Client: The target is a thioredoxin-like fold domain-containing protein from Gammaproteobacteria: MNVKIMATRECIHRPNLERELNELGVPYELLFVEENPEAVARYVVRHSPTLIVDDRVVFHGQPSEHELRAFFENADAKG

The starting design is an antibody Fv: VH: EVTLKESGPALVKPTQTLTLTCTFSGFSLTKGVIVYGWIRQPPGKALEWLANILNNDDKYYNPSLKNRLTISKDTSKNQVVLTMTNMDPVDTATYYCARAENGYFTVWGQGTMVTVSS VL: DIQMTQSPSSLSASVGDRVTITCLASEDIYGFVAWYQQKPGKAPKLLIYAADNLQSGVPSRFSGSGSGTDYTLTISSLQPEDFATYYCQQSEMYPITFGGGTKVEIK

Predicted starting complex, target first:
């Protein structure tokens, strides 16, 4: 499972998303919008943060902790 | 159960450097990313954000004051320090330290009044 | 930078009145707004976070609403202890910015 966070450097919420993924044991790569214009175009990133799993945007902005947990618990069940 | 207290000089002269210390006591059960910040309020005026420092030592500053502000922390002393250079009478304000969770200031110190005068 | 325009700057109301305070953001802030109460000589106190979530210990007569650029704080039945200045704050992106404040006075 390949997880990316795309965010602006000024995003207030990105550090909390990182903490929540770490608590779930989900490794991720952080890509800043300012240094990754090709990824911005590929994923059509319009909000910060954006969570991408296996090259698909799953959240267009900071999800609730419940939504995030539910997504990754279902992903583990499907393997 | 977290309390914050600001300390520093009540009076500074123009051009001097202000150093304020915020001391934290107590424990929090929060899961969020802990952020410490400084906000000021001139008498009778609105709140103005100055700076934030995150647990990972990332720092953010009010761009109108960027070259004058330095925020740092000493976790061994439970302190956050704000330094503001080249003080001017317009910087006269109450200075608050505060703790934020996801950008929301959930705990505030009582504030300290700083007067900049000859 | 996101500017927060708060209105009205002051208002007078009677005990029991419904009071509404508005903040307009200069761009979409996706519900990332907080509301604070400040009494004279005291530090601000968080009332509402994430547009419509009541902070623990805040009376249920306080509520928040809005989306996009338009956000509202409502006091459903004004009490004598609600004399204060109220501030909105966006938490979408740095720099953190506050509204200009609304002073609530009882008639």

How does it sit on the target?

Consultant: All structures and outcomes here are predicted by computation, not measured in a laboratory. Binder residues carry HC or LC, for heavy or light chain, and each chain is numbered sequentially.

The light chain holds target residues E10 to H13. LC Y94 makes a backbone hydrogen bond with E10 and lies against E10 and I12, helped by LC M93 and LC I96. LC F32 and the LC S91 backbone meet H13, while LC Y30 rests on H47. The heavy chain covers the target's helical P15, N16 and R19, using HC V33, HC L54, HC N102 and the HC K31 backbone.

Client: What does the first step, LC S91D, do?

Consultant: It gives a far poorer predicted binder than the start. This CDR-L3 serine bonds to target H13 through its backbone, and with aspartate the complex cannot be modelled reliably. A charged group may be hard to accommodate so close to the target.

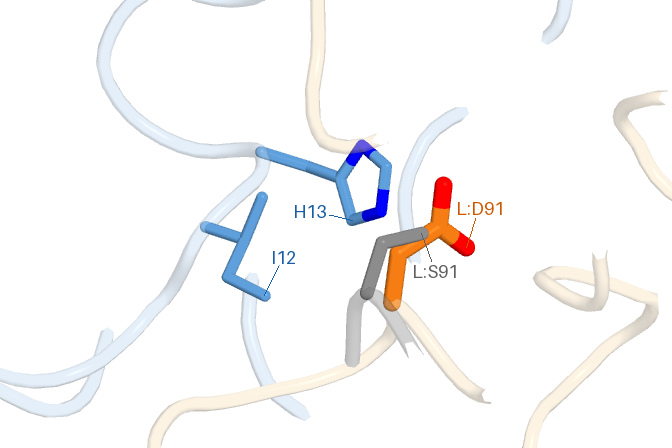
LC S91D beside target I12 and H13, with the old side chain gray, the new one orange and target residues blue. Each close-up shows one of several predicted models, with close polar atoms joined by dashes; a bond that most other predictions lack is treated as absent in the text.

Client: And LC Y94L, in the same loop?

Consultant: That swap is computed to be strongly unfavorable, so the start remains the running best. Tyrosine covers target E10 and I12, whereas the leucine variant finds no dependable placement. Perhaps a shorter, branched side chain cannot replace the broad ring.

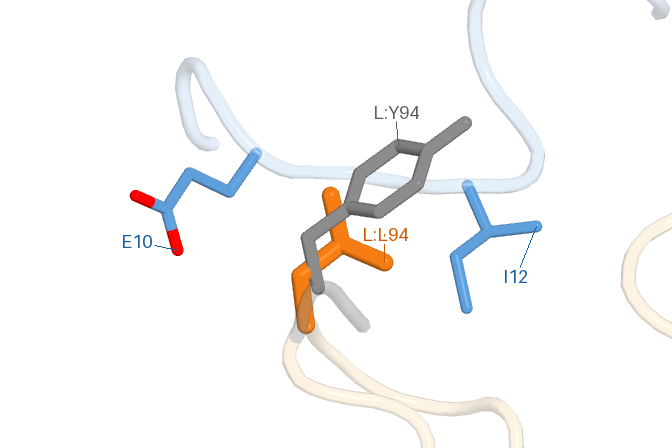
LC Y94L with target E10 and I12.

Client: What about shortening an acid, with LC E92D?

Consultant: This is a better predicted binder and becomes the running best. Glutamate only grazes target C11, I12, H13 and S48. Aspartate hydrogen bonds to H47, and its backbone pairs with that of I12, although HC V33 loses contact with N16. The shorter side chain seems to let CDR-L3 settle against the target loop.

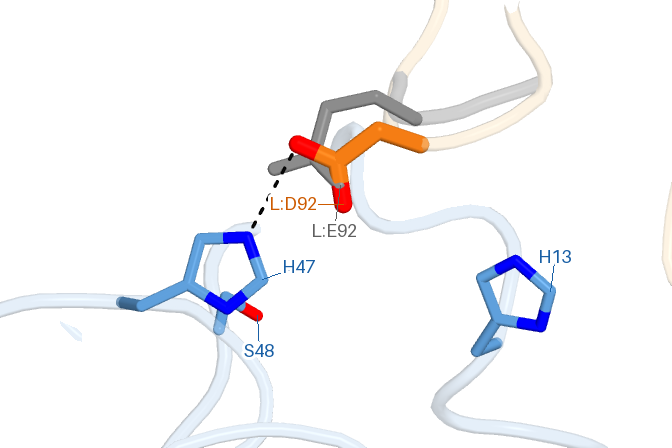
LC E92D with target H13, H47 and S48.

Client: How does LC F32W fare?

Consultant: It is about level by the score and is not kept. In this CDR-L1 position, tryptophan lies against target H13 and Q62 just as phenylalanine does, while HC N102 slips off N16. The larger ring finds no new partner here.

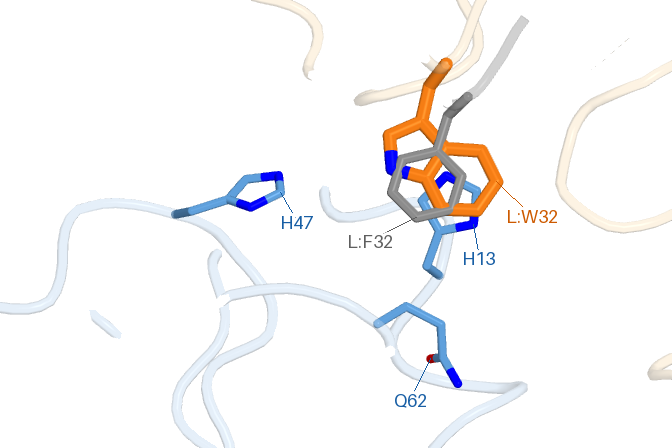
LC F32W with target H13, H47 and Q62.

Client: What happens with HC V33D, in CDR-H1?

Consultant: The swap is computed to be roughly neutral, so valine stays. Both side chains rest on target P15 and R19, and aspartate forms no salt bridge with that arginine. HC N102 and HC Y104 gain contacts with H13, without a net benefit.

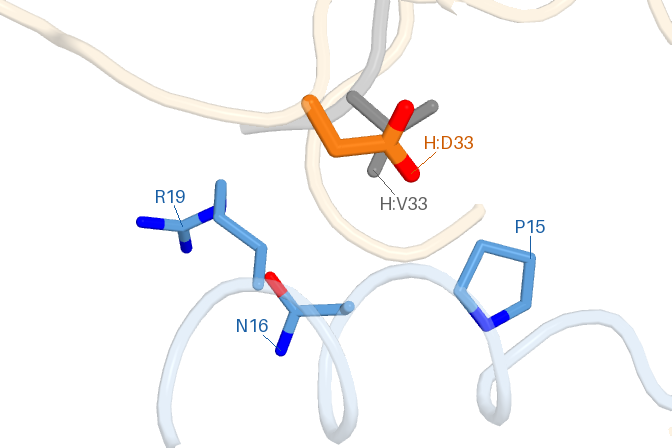
HC V33D with target P15, N16 and R19.

Client: Suppose LC F32W and LC D92Y come together?

Consultant: The pair is far inferior to the running best by the score. The old residues engage target I12, H13, H47 and Q62, but the variant has no trustworthy arrangement to compare. Since the tryptophan alone is neutral, suspicion falls on the tyrosine, whose bulk may not fit, at least beside another large ring.

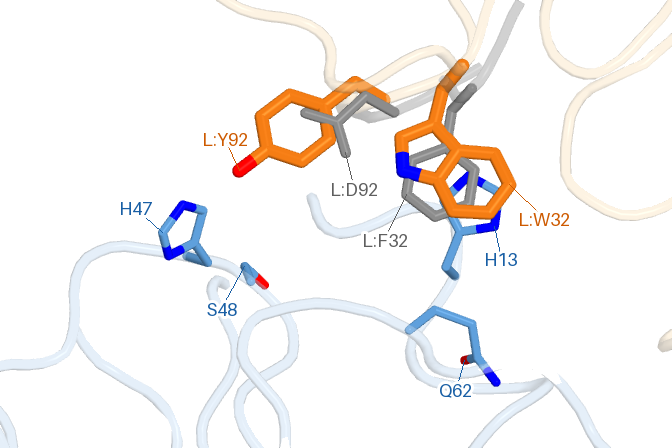
LC F32W and LC D92Y with target H13, H47, S48 and Q62.

Client: And HC Y60E, in CDR-H2?

Consultant: It is a poorer predicted binder. Tyrosine brushes target R9 and R14, while glutamate brushes only R9 and pairs with neither. HC V33 regains N16, but that does not compensate. Simply putting an acid near arginines appears insufficient, though such faint contacts leave the loss largely unexplained.

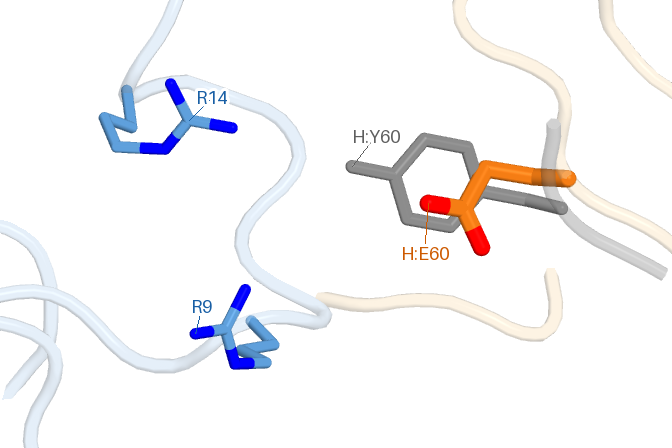
HC Y60E with target R9 and R14.

Client: What if LC S91G removes a side chain altogether?

Consultant: Predicted binding is essentially unchanged, and the running best keeps serine. Glycine makes the same backbone hydrogen bond to target H13. Together with the aspartate result, this suggests that the position needs something small and uncharged, with the hydroxyl dispensable.

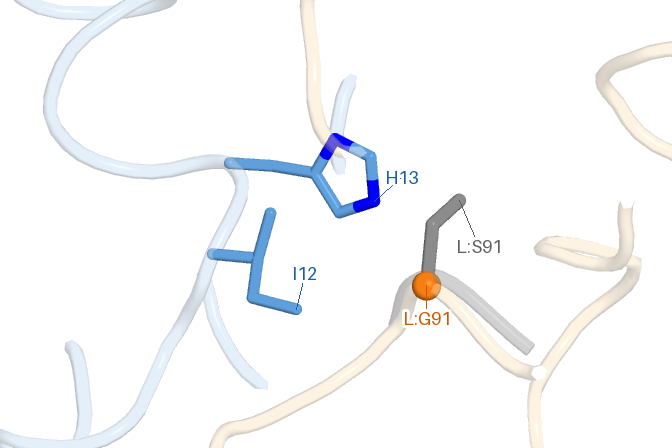
LC S91G with target I12 and H13.

Client: How does LC Y94R compare?

Consultant: It is computed to be unfavorable. Arginine could in principle pair with target E10, but no reliable bound structure emerges. As with leucine, the likely cost is losing the ring that lies across E10 and I12.

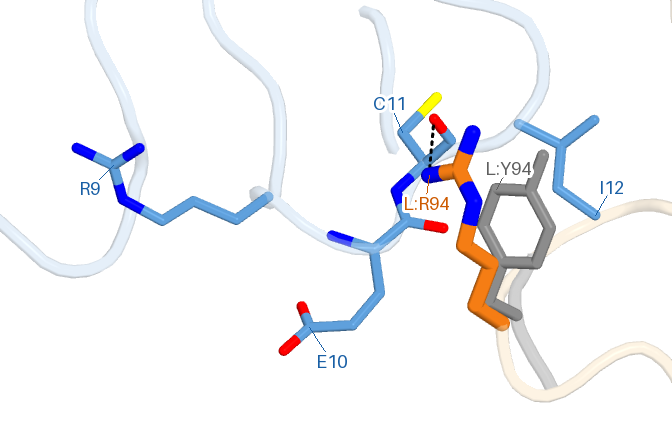
LC Y94R with target R9, E10, C11 and I12.

Client: What about lengthening an acid, with HC D58E?

Consultant: This step is superior by the score and joins LC E92D in the running best. The CDR-H2 aspartate hardly reaches target R14, whereas glutamate forms a salt bridge with it. The charge is the same, so the gain probably comes from the reach of one extra methylene group.

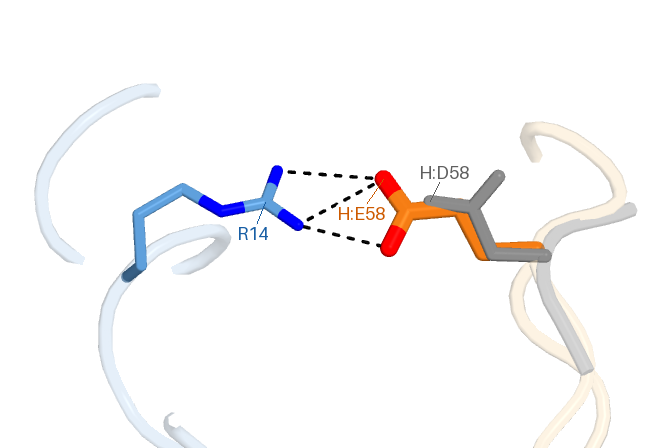
HC D58E with target R14.

Client: What comes of combining HC N102R with LC F32W?

Consultant: The result is a better predicted binder, and both swaps carry forward. In CDR-H3, arginine keeps the asparagine's contact with target N16 and adds a salt bridge to E20. Tryptophan retains the packing against H13 and Q62 and now hydrogen bonds to H13, while LC D92 loses its bond to H47. The tryptophan's earlier neutrality points toward the arginine, but no variant has the arginine swap alone, so the two may cooperate.

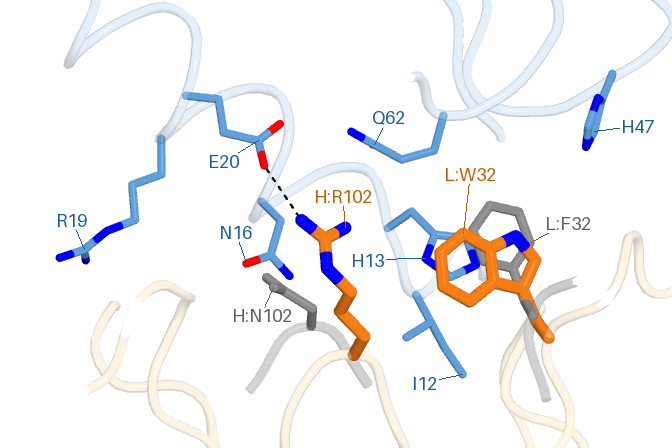
HC N102R and LC F32W with target I12, H13, N16, R19, E20, H47 and Q62.

Client: And HC N55D?

Consultant: It is computed to be favorable and enters the running best. This CDR-H2 asparagine has no lasting contact with the target, but aspartate makes a salt bridge to R19. The two are nearly the same size, which suggests that a well-placed negative charge is what matters.

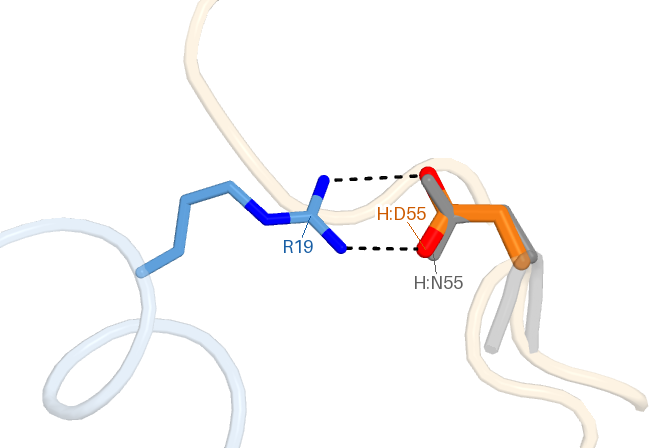
HC N55D with target R19.

Client: How do HC L54Y and LC I96M do together?

Consultant: They are inferior by the score, and neither is kept. The CDR-H2 tyrosine still rests on target P15 and adds a hydrogen bond to the I12 backbone, and the CDR-L3 methionine still touches I12. HC R102 gains a bond to the backbone of target P63 but leaves N16, HC V33 leaves R19, and LC W32 loses its bond to H13. The new side chains may disturb their neighbors, but the blame cannot be assigned to either one.

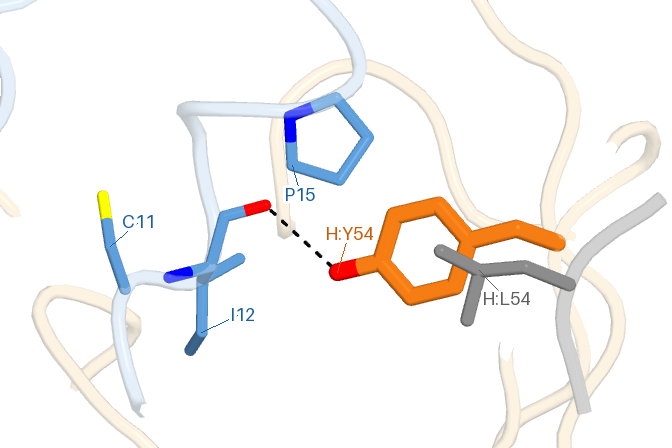
HC L54Y with target C11, I12 and P15.

Client: What does LC W32H do?

Consultant: It makes a poorer predicted binder. Histidine preserves both the hydrogen bond and the packing with target H13, but no longer touches Q62. Phenylalanine and tryptophan each span both residues, so the smaller, more polar ring probably covers too little surface.

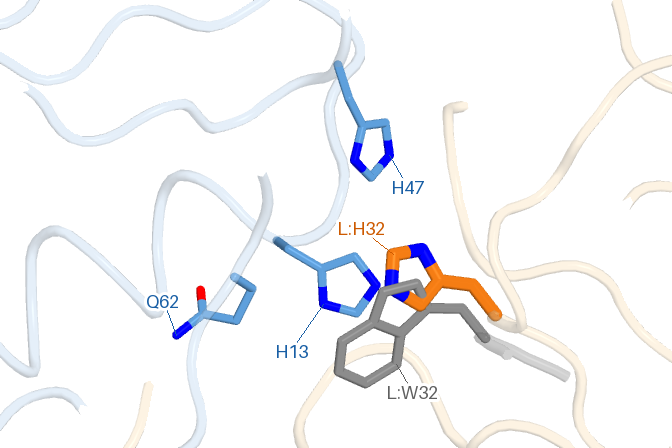
LC W32H with target H13, H47 and Q62.

Client: And next door, LC V33L?

Consultant: The score barely separates it from the running best, which keeps valine. Neither side chain has a steady contact with the target. The bond from LC W32 to target H13 disappears at no evident cost, hinting that it contributes little by itself.

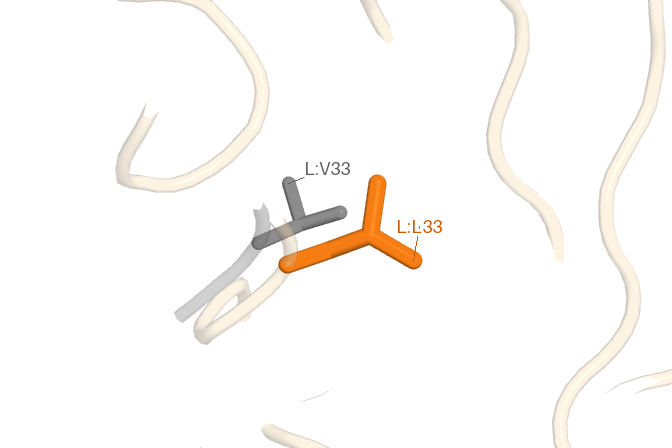
LC V33L, with no target residue close enough to be drawn.

Client: How does LC Y94K turn out?

Consultant: It is computed to be strongly unfavorable. Lysine keeps the backbone pairing and packing with target E10 and adds a hydrogen bond to the R9 backbone, but gives up I12. Bonds from HC Y60 to R14 and from LC W32 to H13 also go. Leucine, arginine and lysine all fall short here, consistent with a need for tyrosine's flat ring against the hydrophobic I12.

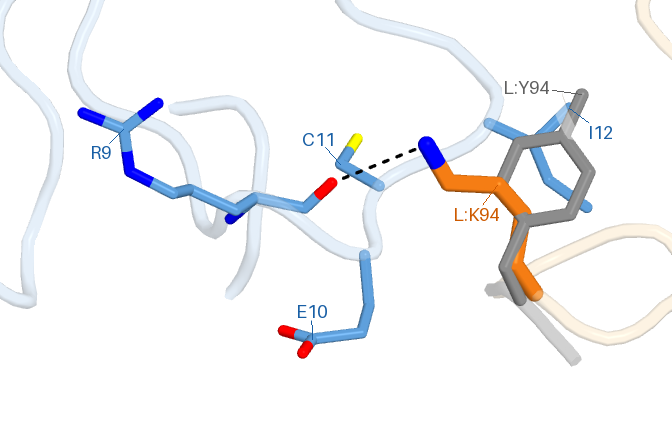
LC Y94K with target R9, E10, C11 and I12.

Client: What about LC D92S?

Consultant: That variant is inferior by the score, so aspartate stays. Serine keeps the backbone bond to target I12, and the only loss is the bond from LC W32 to H13. Because LC V33L loses that bond without penalty, the contacts do not explain this result.

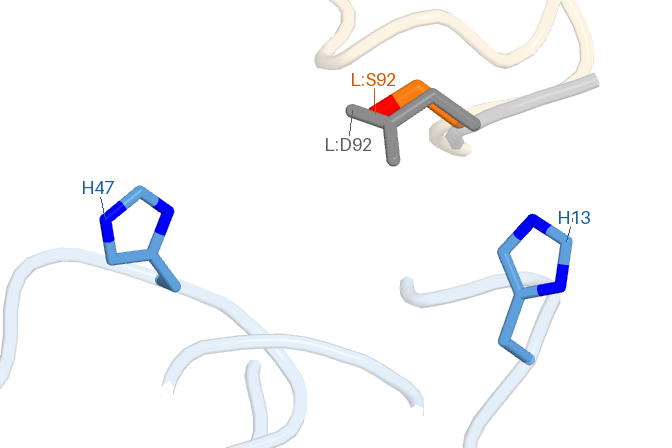
LC D92S with target H13 and H47.

Client: Which design ranks highest overall?

Consultant: The one carrying HC N55D, HC D58E, HC N102R, LC F32W and LC E92D. It is a far better predicted binder than the start, and its interface is modelled with confidence. Its sequence is: VH: EVTLKESGPALVKPTQTLTLTCTFSGFSLTKGVIVYGWIRQPPGKALEWLANILDNDEKYYNPSLKNRLTISKDTSKNQVVLTMTNMDPVDTATYYCARAERGYFTVWGQGTMVTVSS VL: DIQMTQSPSSLSASVGDRVTITCLASEDIYGWVAWYQQKPGKAPKLLIYAADNLQSGVPSRFSGSGSGTDYTLTISSLQPEDFATYYCQQSDMYPITFGGGTKVEIK

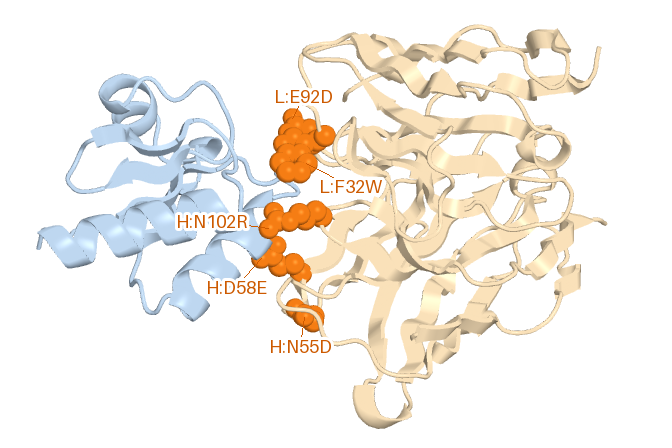
The whole final complex, with the target pale blue, the binder pale orange and side chains that differ from the start as orange spheres.

Client: So what does this target want from a binder?

Consultant: Along target E10 to H13, the predictions favor backbone hydrogen bonds from CDR-L3, supported by aromatic packing. That means tyrosine at LC 94, aspartate at LC 92, a small neutral residue at LC 91, and a ring at LC 32 large enough to span H13 and Q62.

Along the target helix, they favor opposite charges with the right reach: HC E58 for R14, HC D55 for R19 and HC R102 for E20, the last seen only alongside LC W32. These surround the packing of HC V33 and HC L54 on P15.

They disfavor an acid at LC 91 or HC 60, leucine or a basic residue at LC 94, histidine at LC 32, serine and probably bulk at LC 92, and HC L54Y combined with LC I96M. An added hydrogen bond is not expected to help much when existing packing is lost with it.